# Mutational analysis of a minibinder against a bacterial glycerophosphodiester phosphodiesterase

Target glycerophosphodiester phosphodiesterase: MNQHLHVQAHRGASIEKRENSLESIQRAVELGADSIEIDIHLLKDETLSVFHDFHVPASTAPKFIGDLTVWEMKKIGAPTLLEVFGLLKSFPSSNLLWLDLELKYLEGHPSSPEREKLVEAVLDCVSMNWQLNRTKFRSFDWKILKCFQAKSVSSVQTIPLLGKTDGDFNEALKLQTEWLAPHVDMLDEKRVSWAHRLGLKIMPYTVNFPADWKKLAGWGVDGITTDDPEGLLQFLERSNR

Starting binder: MSREELEELAEELEEAIEYLEEKYGDEDGMSSELKDEIDFMRAIAEVIRSGDEDAIADYESDDLLRRMRGYVRKVLRQR

Folding the sequences together gives this model.
Amino acid sequence: MNQHLHVQAHRGASIEKRENSLESIQRAVELGADSIEIDIHLLKDETLSVFHDFHVPASTAPKFIGDLTVWEMKKIGAPTLLEVFGLLKSFPSSNLLWLDLELKYLEGHPSSPEREKLVEAVLDCVSMNWQLNRTKFRSFDWKILKCFQAKSVSSVQTIPLLGKTDGDFNEALKLQTEWLAPHVDMLDEKRVSWAHRLGLKIMPYTVNFPADWKKLAGWGVDGITTDDPEGLLQFLERSNR
Amino acid sequence: MSREELEELAEELEEAIEYLEEKYGDEDGMSSELKDEIDFMRAIAEVIRSGDEDAIADYESDDLLRRMRGYVRKVLRQR
């Protein structure tokens, strides 16, 4: 059987290197991951920062990331999206790489701008500085995804992220996307089969252990989001796919 | 913020945390971004409840408490 399971490096090769760092991203490229997933925030100065949380540590008390500038984020070692593009351009193999950008959004939160502003900033940055046809946009906030579709160029690809709740699966099927990214714990073999009958691909997150990789591969998932892309790649080589 | 306003914020934080955890499930049932934000809200409530005036003043210096109150009240309006 000749089957390719998509290996996605969650926040880069984050088991080896600090998550969402240039080093983590570089390692994932060197390992040959099929895609790299990173987390995106829009800063006060409209810079796109690569960082997970909605608040950052500071000398006295934590601060909302939406109130910070690129200079403050650099002090804690967070790269910009543009710096990620600069790194990727230095690797010829990155022409085959997919980049999955998670847009961080909590409705009403001080660090979350208007959805349209965030989407427009990300879309413009990718369009001008990277490869839109090699980028997927993902979010737990599905209104963000609808924003991308409404602003579409026809090549914009979105992926709904799903938590553990059963109701989210049925609603996600209505979004008419190519891929779904469910939490691994809400997934079972019947749901994988159901998604496939509808022509959808499934890439669960975050799966870090060989026993779970074996189970999910047996169910026929189309990709796996992992903190350990080296381990997953080695697992797949040994299994003869 | 007055002492009374700080105590109200701590109560509202605790109520919002309870609502979010009930609505989206326990720690294992929610997205990592929401879980991390809930942990932050809990830490703020603990600072306020401690009565440590220096720690509270640090949290007030960038308007953090007032803006968190705004967010928390939006969350509670969804109940």
């Amino acid at each position: 059987m000749n089957q390719h399971l998509h290996v996605q490096a969650h926040r880069g090769a984050s088991i080896e290197k600090r998550e969402n760092s240039l080093e983590s991203i570089q390692r994932a490229v060197e390992l040959g991951a099929d895609s790299i997933e990173i987390d995106i925030h829009l800063l006060k100065d409209e810079t796109l920062s690569v960082f997970h949380d909605f608040h950052v540590p500071a000398s006295t008390a934590p601060k909302f990331i939406g109130d910070l500038t690129v200079w403050e984020m650099k002090k804690i070692g967070a790269p910009t999206l543009l710096e990620v593009f600069g790194l990727l351009k230095s690797f010829p193999s990155s022409n085959l790489l997919w980049l999955d950008l998670e847009l961080k959004y909590l409705e009403g939160h001080p660090s979350s701008p208007e959805r349209e502003k965030l989407v427009e900033a990300v879309l413009d940055c990718v369009s001008m500085n990277w490869q839109l046809n090699r980028t997927k946009f993902r979010s737990f906030d599905w209104k963000i995804l609808k924003c991308f579709q409404a602003k579409s160029v026809s090549s914009v690809q979105t992926i709904p992220l799903l938590g553990k709740t059963d109701g989210d699966f049925n609603e996600a099927l209505k979004l008419q996307t190519e891929w779904l990214a469910p939490h691994v714990d809400m997934l079972d073999e019947k749901r994988v089969s159901w998604a496939h009958r509808l022509g959808l691909k499934i890439m669960p997150y975050t799966v870090n252990f060989p026993a779970d990789w074996k189970k999910l591969a047996g169910w026929g998932v189309d990709g796996i989001t992992t903190d350990d892309p080296e381990g997953l790649l080695q697992f797949l080589e040994r299994s003869n796919r | 913020m007055s002492r009374e306003e700080l105590e109200e914020l701590a109560e509202e934080l605790e109520e919002a945390i309870e609502y979010l955890e009930e609505k989206y499930g326990d720690e294992d049932g929610m997205s990592s971004e929401l879980k991390d934000e809930i942990d932050f809200m809990r830490a703020i409530a603990e600072v306020i409840r401690s009565g440590d005036e220096d720690a509270i003043a640090d949290y007030e210096s960038d308007d953090l408490l007032r803006r968190m109150r705004g967010y928390v009240r939006k969350v509670l309006r969804q109940r």

All structures and binding effects described here were predicted by computation rather than measured in the laboratory.

## Helix 2 and the target's His52–His55 loop

The first variant was E33D+M68Q. Binder Glu33 had rested against target Phe54, Lys104 and Phe140, forming a salt bridge with Lys104 while lying near the like charge of Glu102. Binder Met68 had packed on target Phe64. Computed binding went up, and the variant became the parent, the design on which further mutations were made. Asp33 kept the salt bridge, exchanged Phe140 for Leu106 and hydrogen-bonded to the backbone of target Tyr105, whereas Gln68 only grazed Phe64. The shorter acid may have fitted this site better, although neither mutation was tested alone.

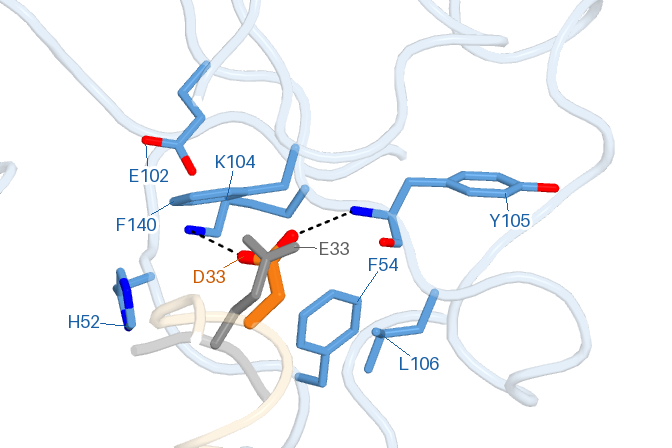
E33D beside target Phe54, Glu102, Lys104, Tyr105 and Leu106, with the old side chain in gray, the new one in orange and target residues in blue. Throughout, dashed lines are the polar contacts of just the one model drawn; the description keeps to bonds found in a majority of the models.

D33Y+D36Y+E37N replaced three acids in helix 2. Binder Asp33 had paired with target Lys104, Asp36 had touched target Asp53 and the Phe54 backbone, and Glu37 had contacted target His55, Leu106 and His109. The variant was far inferior by the score. The model could not place it reliably, so its contacts were unknown. Losing the salt bridge and crowding in two aromatic rings were both plausible causes.

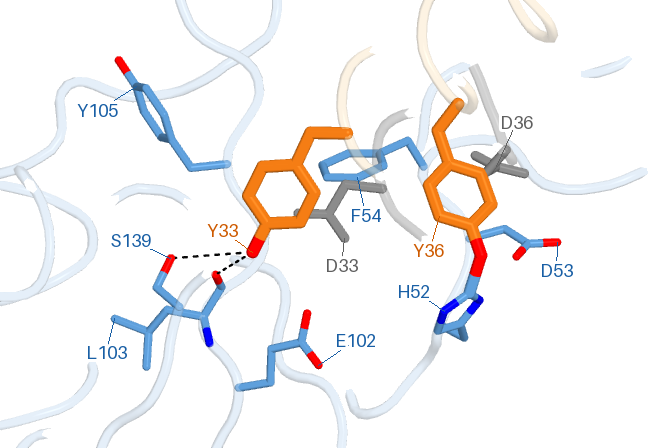
D33Y and D36Y near target His52, Asp53, Phe54, Glu102 and Tyr105.

F40N removed a binder ring that had lain against target His55 and Pro62. Predicted binding was essentially unchanged, and the parent was kept. Asn40 lost Pro62 but still touched His55 and now hydrogen-bonded to it, while binder Asp62 recovered a salt bridge to target Lys63. These polar gains may have offset the lost packing.

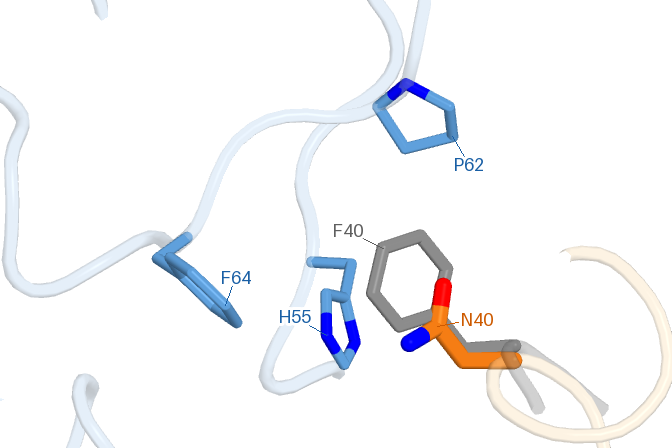
F40N with target His55, Pro62 and Phe64.

D36S altered a binder residue that had hydrogen-bonded to the backbone of target Phe54 while pressing against the negatively charged Asp53. This variant was predicted to bind more tightly and became the parent. Ser36 hydrogen-bonded to Asp53, although binder Glu37 lost its bond to target His55. A small, neutral hydroxyl probably helped by relieving the repulsion between neighboring carboxylates.

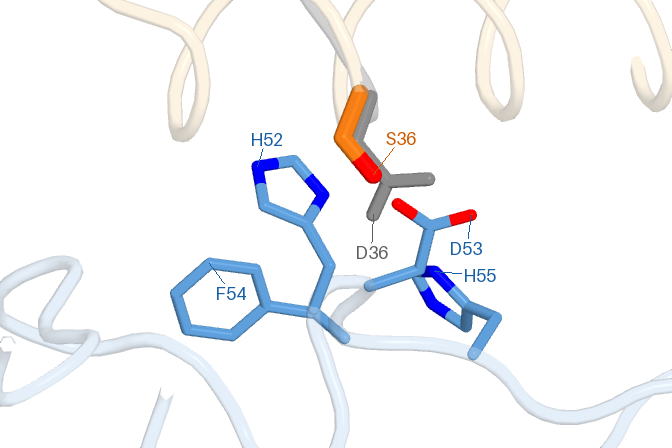
D36S alongside target His52, Asp53, Phe54 and His55.

## Helices 2 and 4 around the target's Phe64 and His109

In E37D+L64F+R67L, the binder gave up Glu37, which had packed on target Leu106 and hydrogen-bonded to His109, and Leu64, which had packed on target Phe64. It also gave up Arg67, which had touched target Phe64 and Pro110 and formed a salt bridge with target Asp67. By the model, the variant was much less likely to bind. No dependable arrangement of the complex emerged. Leucine could not have maintained the salt bridge, but its effect was inseparable from those of the other mutations.

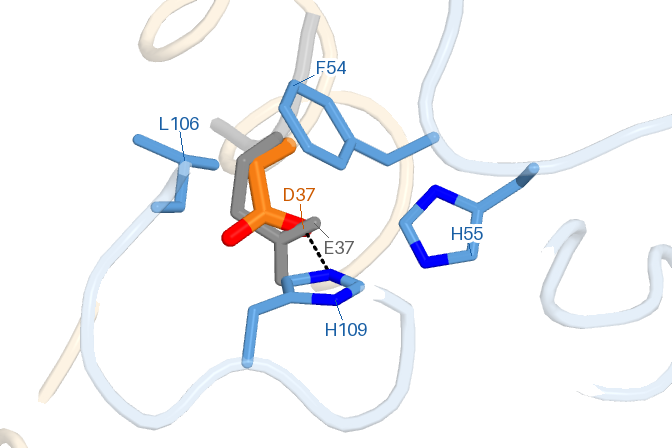
E37D near target Phe54, His55, Leu106 and His109.

E37R+D62L+R67K again changed binder Glu37 and Arg67, with their respective links to target His109 and Asp67, along with binder Asp62, then only in marginal contact with target Lys63. Computed binding fell steeply, and the binder's placement was uncertain. Lysine preserved the charge at position 67 but may have lacked arginine's reach and flat packing surface. Alternatively, Arg37 may have been too bulky for the space beside target Leu106.

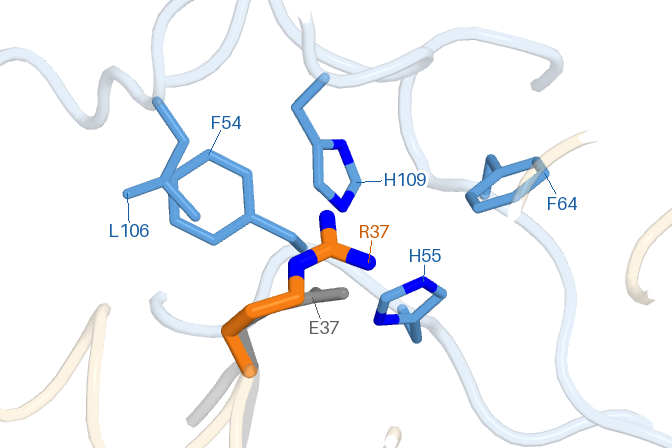
E37R overlaid on the parent's pose, with target Phe54, His55, Phe64, Leu106 and His109.

The single mutation L64K replaced the binder leucine that had leaned on target Phe64. Weaker binding was predicted, and the mutation was dropped. Lys64 still packed on the ring, and binder Lys74 gained a salt bridge to target Glu107. However, binder Ser32 lost its hydrogen bond to target Lys104, and Asp33 lost target Tyr105 and Leu106. A charged side chain probably suited the aromatic surface less well and may have shifted the whole binder.

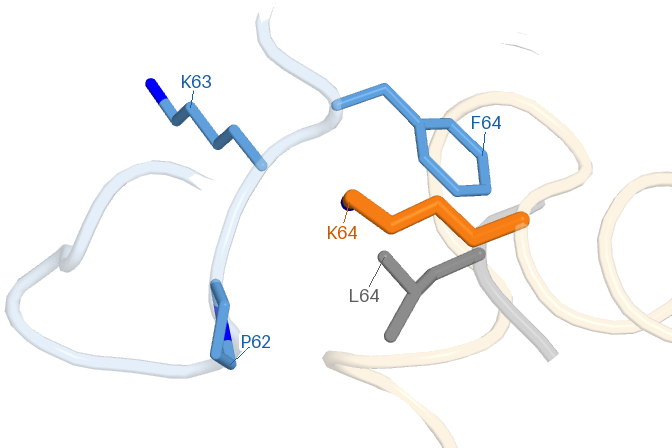
L64K with target Pro62, Lys63 and Phe64.

## The loops and the target's Lys104–His109 segment

D28A+S32N+D62W changed three separate binder sites. The Asp28 backbone had hydrogen-bonded to target His183, Ser32 had hydrogen-bonded to target His52 and Lys104, and Asp62 had brushed target Lys63. The result was markedly inferior by the score. Trp62 packed on target Lys63 and Asp67, but Ala28 and Asn32 made only glancing contacts, and binder Asp33 again lost target Tyr105 and Leu106. Asparagine may have been too large for the serine's site, though it was not tested separately.

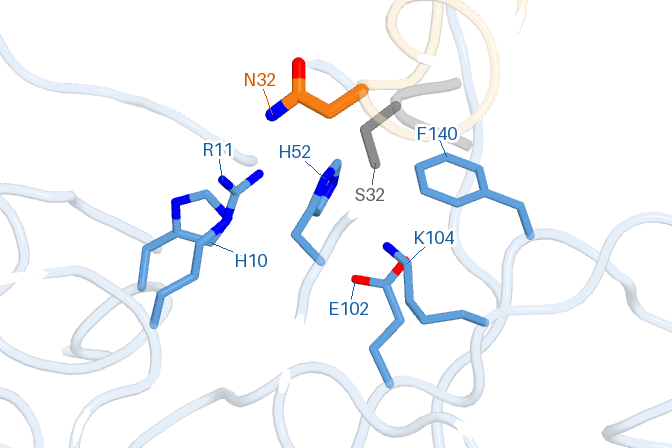
S32N among target Arg11, His52, Glu102, Lys104 and Phe140.

E37A truncated the binder glutamate that had packed on target Leu106 and His109 and hydrogen-bonded to the latter. Computed binding rose sharply, and this variant became the parent. Ala37 scarcely reached either residue. Binder Ser36 lost its hydrogen bond to target Asp53, while Lys74 gained contact with target Gly108. These contacts did not explain so large a gain. Possibly, burying a carboxylate beside Leu106 had cost more than its hydrogen bond returned, and alanine may also have stabilized the helix.

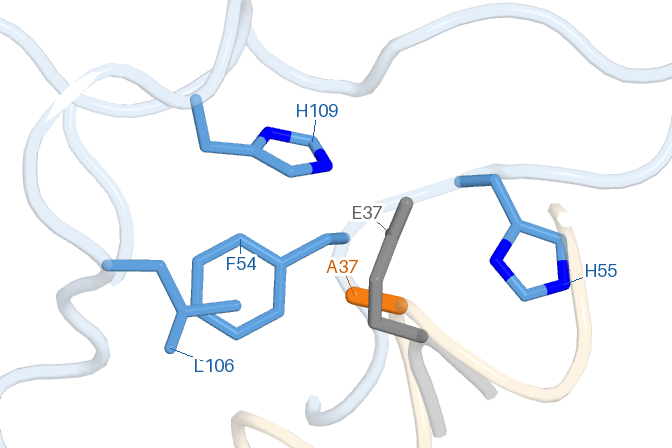
E37A facing target Phe54, His55, Leu106 and His109.

D63N+K74F combined a change at binder Asp63, which had no persistent target contact, with one at Lys74, which had lain along target Glu107 and Gly108. The score showed no clear difference, so neither was adopted here. Asn63 stayed clear of the target, Phe74 covered the same residues as the lysine, and binder Arg67 gained a hydrogen bond to the backbone of target Pro110. This edge of the site appeared to accept either side chain.

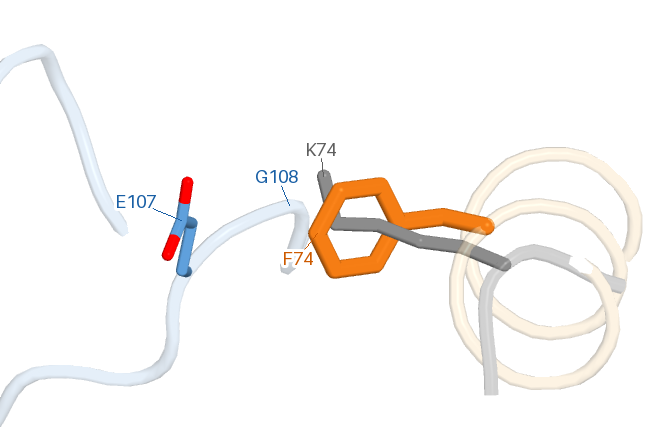
K74F with target Glu107 and Gly108.

## The binder's Asp26–Gly29 loop and the interface rim

D26G removed a binder side chain that had only skimmed target Lys164. Computed binding held level, and the parent stood. Gly26 made no lasting contact. The binder's Asp28 backbone switched its hydrogen bond from target His183 to Lys164, and Gly29 lost its backbone bond to Lys164. The loop seemed able to rearrange at little cost.

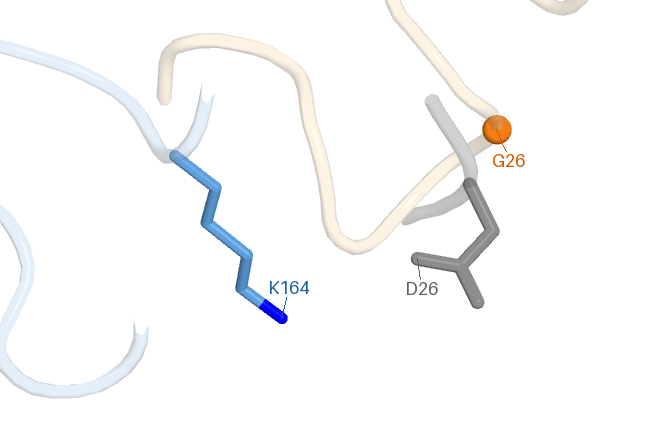
D26G near target Lys164.

D26G+S61K+K74F changed binder Asp26, near target Lys164, and Lys74, on target Glu107 and Gly108, together with Ser61, which had no regular partner. The variant was about as likely to bind as the parent, by the model, and was set aside. Lys61 lightly touched target Thr60, Phe74 preserved the packing, and binder Asp28 and Gly29 lost their backbone bonds to the target. All three mutated positions were probably too peripheral for these changes to matter much.

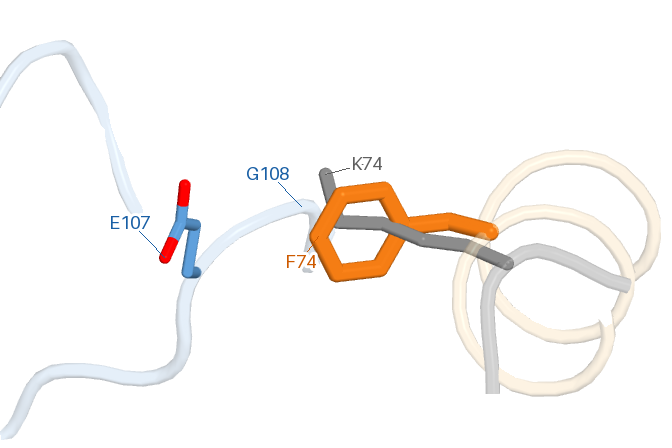
K74F from D26G+S61K+K74F, beside target Glu107 and Gly108.

D26G+E27Y+K74F paired the same mutations of binder Asp26 and Lys74 with one at Glu27, which had not steadily touched the target. Tighter binding was predicted, and all three were carried forward. Neither Gly26 nor Tyr27 settled against the target, and the loop's backbone bonds were again lost. Phe74 packed as before, and binder Arg67 bonded to the backbone of target Pro110. That bond had also appeared without benefit in D63N+K74F, so the contacts left the gain unexplained. E27Y distinguished this combination and may have acted indirectly, but it was never tested alone.

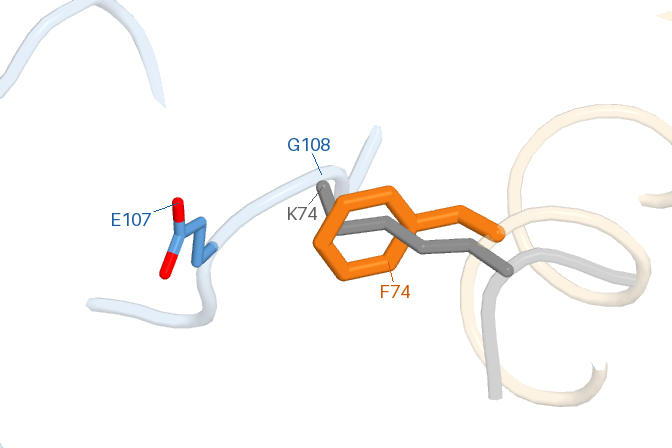
K74F from D26G+E27Y+K74F, beside target Glu107 and Gly108.

## The target's Thr60–Phe64 loop

D58N+Q68R changed binder Asp58, which had touched target Thr60, and Gln68, which by then packed on target Phe64. The variant was predicted to bind far more weakly and was discarded. Asn58 still met Thr60, whereas Arg68 had no stable target contact. Lost packing on Phe64 may have contributed, as may the added positive charge near target Lys63.

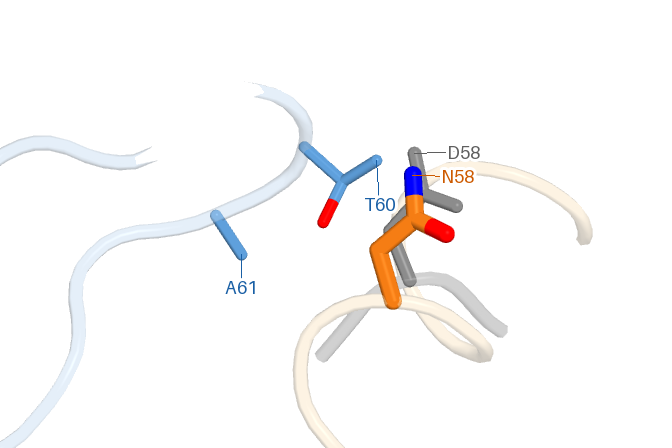
D58N with target Thr60 and Ala61.

F40Y added a hydroxyl to the binder ring that had packed on target His55, Pro62 and Phe64. Computed binding hardly moved, and phenylalanine was retained. Tyr40 kept these contacts and hydrogen-bonded to the backbone of target Pro62. The new bond may merely have replaced one with water.

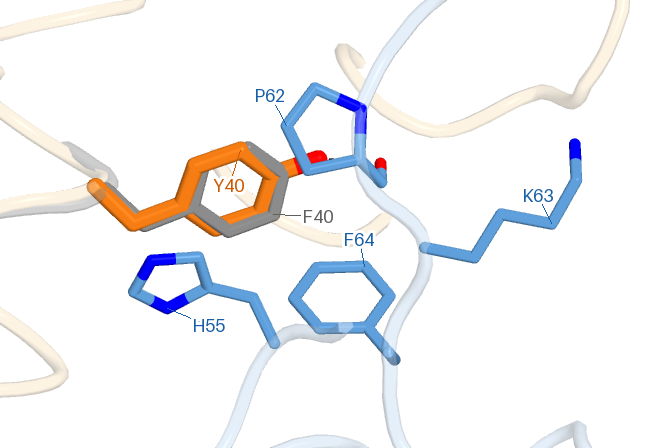
F40Y with target His55, Pro62, Lys63 and Phe64.

## Features favored by the predictions

The best design carried D26G+E27Y+E33D+D36S+E37A+M68Q+K74F. It was far superior to the starting binder by the score, and its interface was modeled with confidence.

Final binder: MSREELEELAEELEEAIEYLEEKYGGYDGMSSDLKSAIDFMRAIAEVIRSGDEDAIADYESDDLLRRQRGYVRFVLRQR

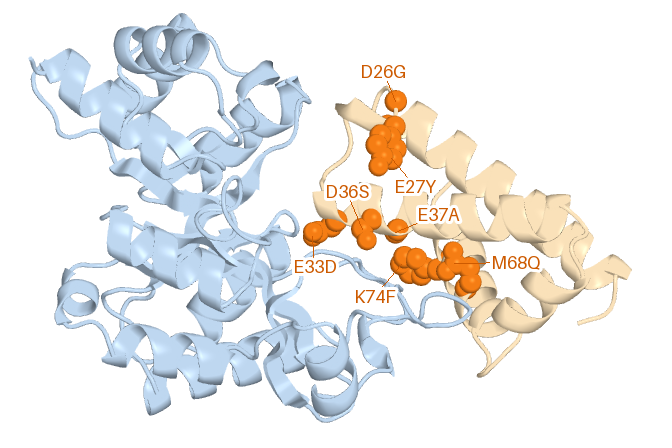
The whole final complex, with the target in pale blue, the binder in pale orange and side chains that differ from the start as orange spheres.

In binder helix 2, the predictions favored compact side chains: Ser32 bonding to target His52 and Lys104, Asp33 pairing with Lys104, neutral Ser36 beside target Asp53, and Ala37 near Leu106. Only the last two were established by single mutations. Binder position 40 accepted phenylalanine, tyrosine or asparagine against target His55.

In helix 4, they favored uncharged Leu64 and Gln68 against target Phe64, with Arg67 reaching target Asp67 and Pro110. Binder Tyr59, on target Ala61 and Pro62, and Tyr71, on target Gly108 through Pro110, supplied further packing but were never varied. Binder position 74 tolerated lysine or phenylalanine.

The predictions argued against aspartate at binder position 36, glutamate at 37 and lysine at 64. Less certainly, because these changes came only in combinations, they disfavored enlarging positions 32, 33 and 36, replacing Arg67 or placing arginine at 68.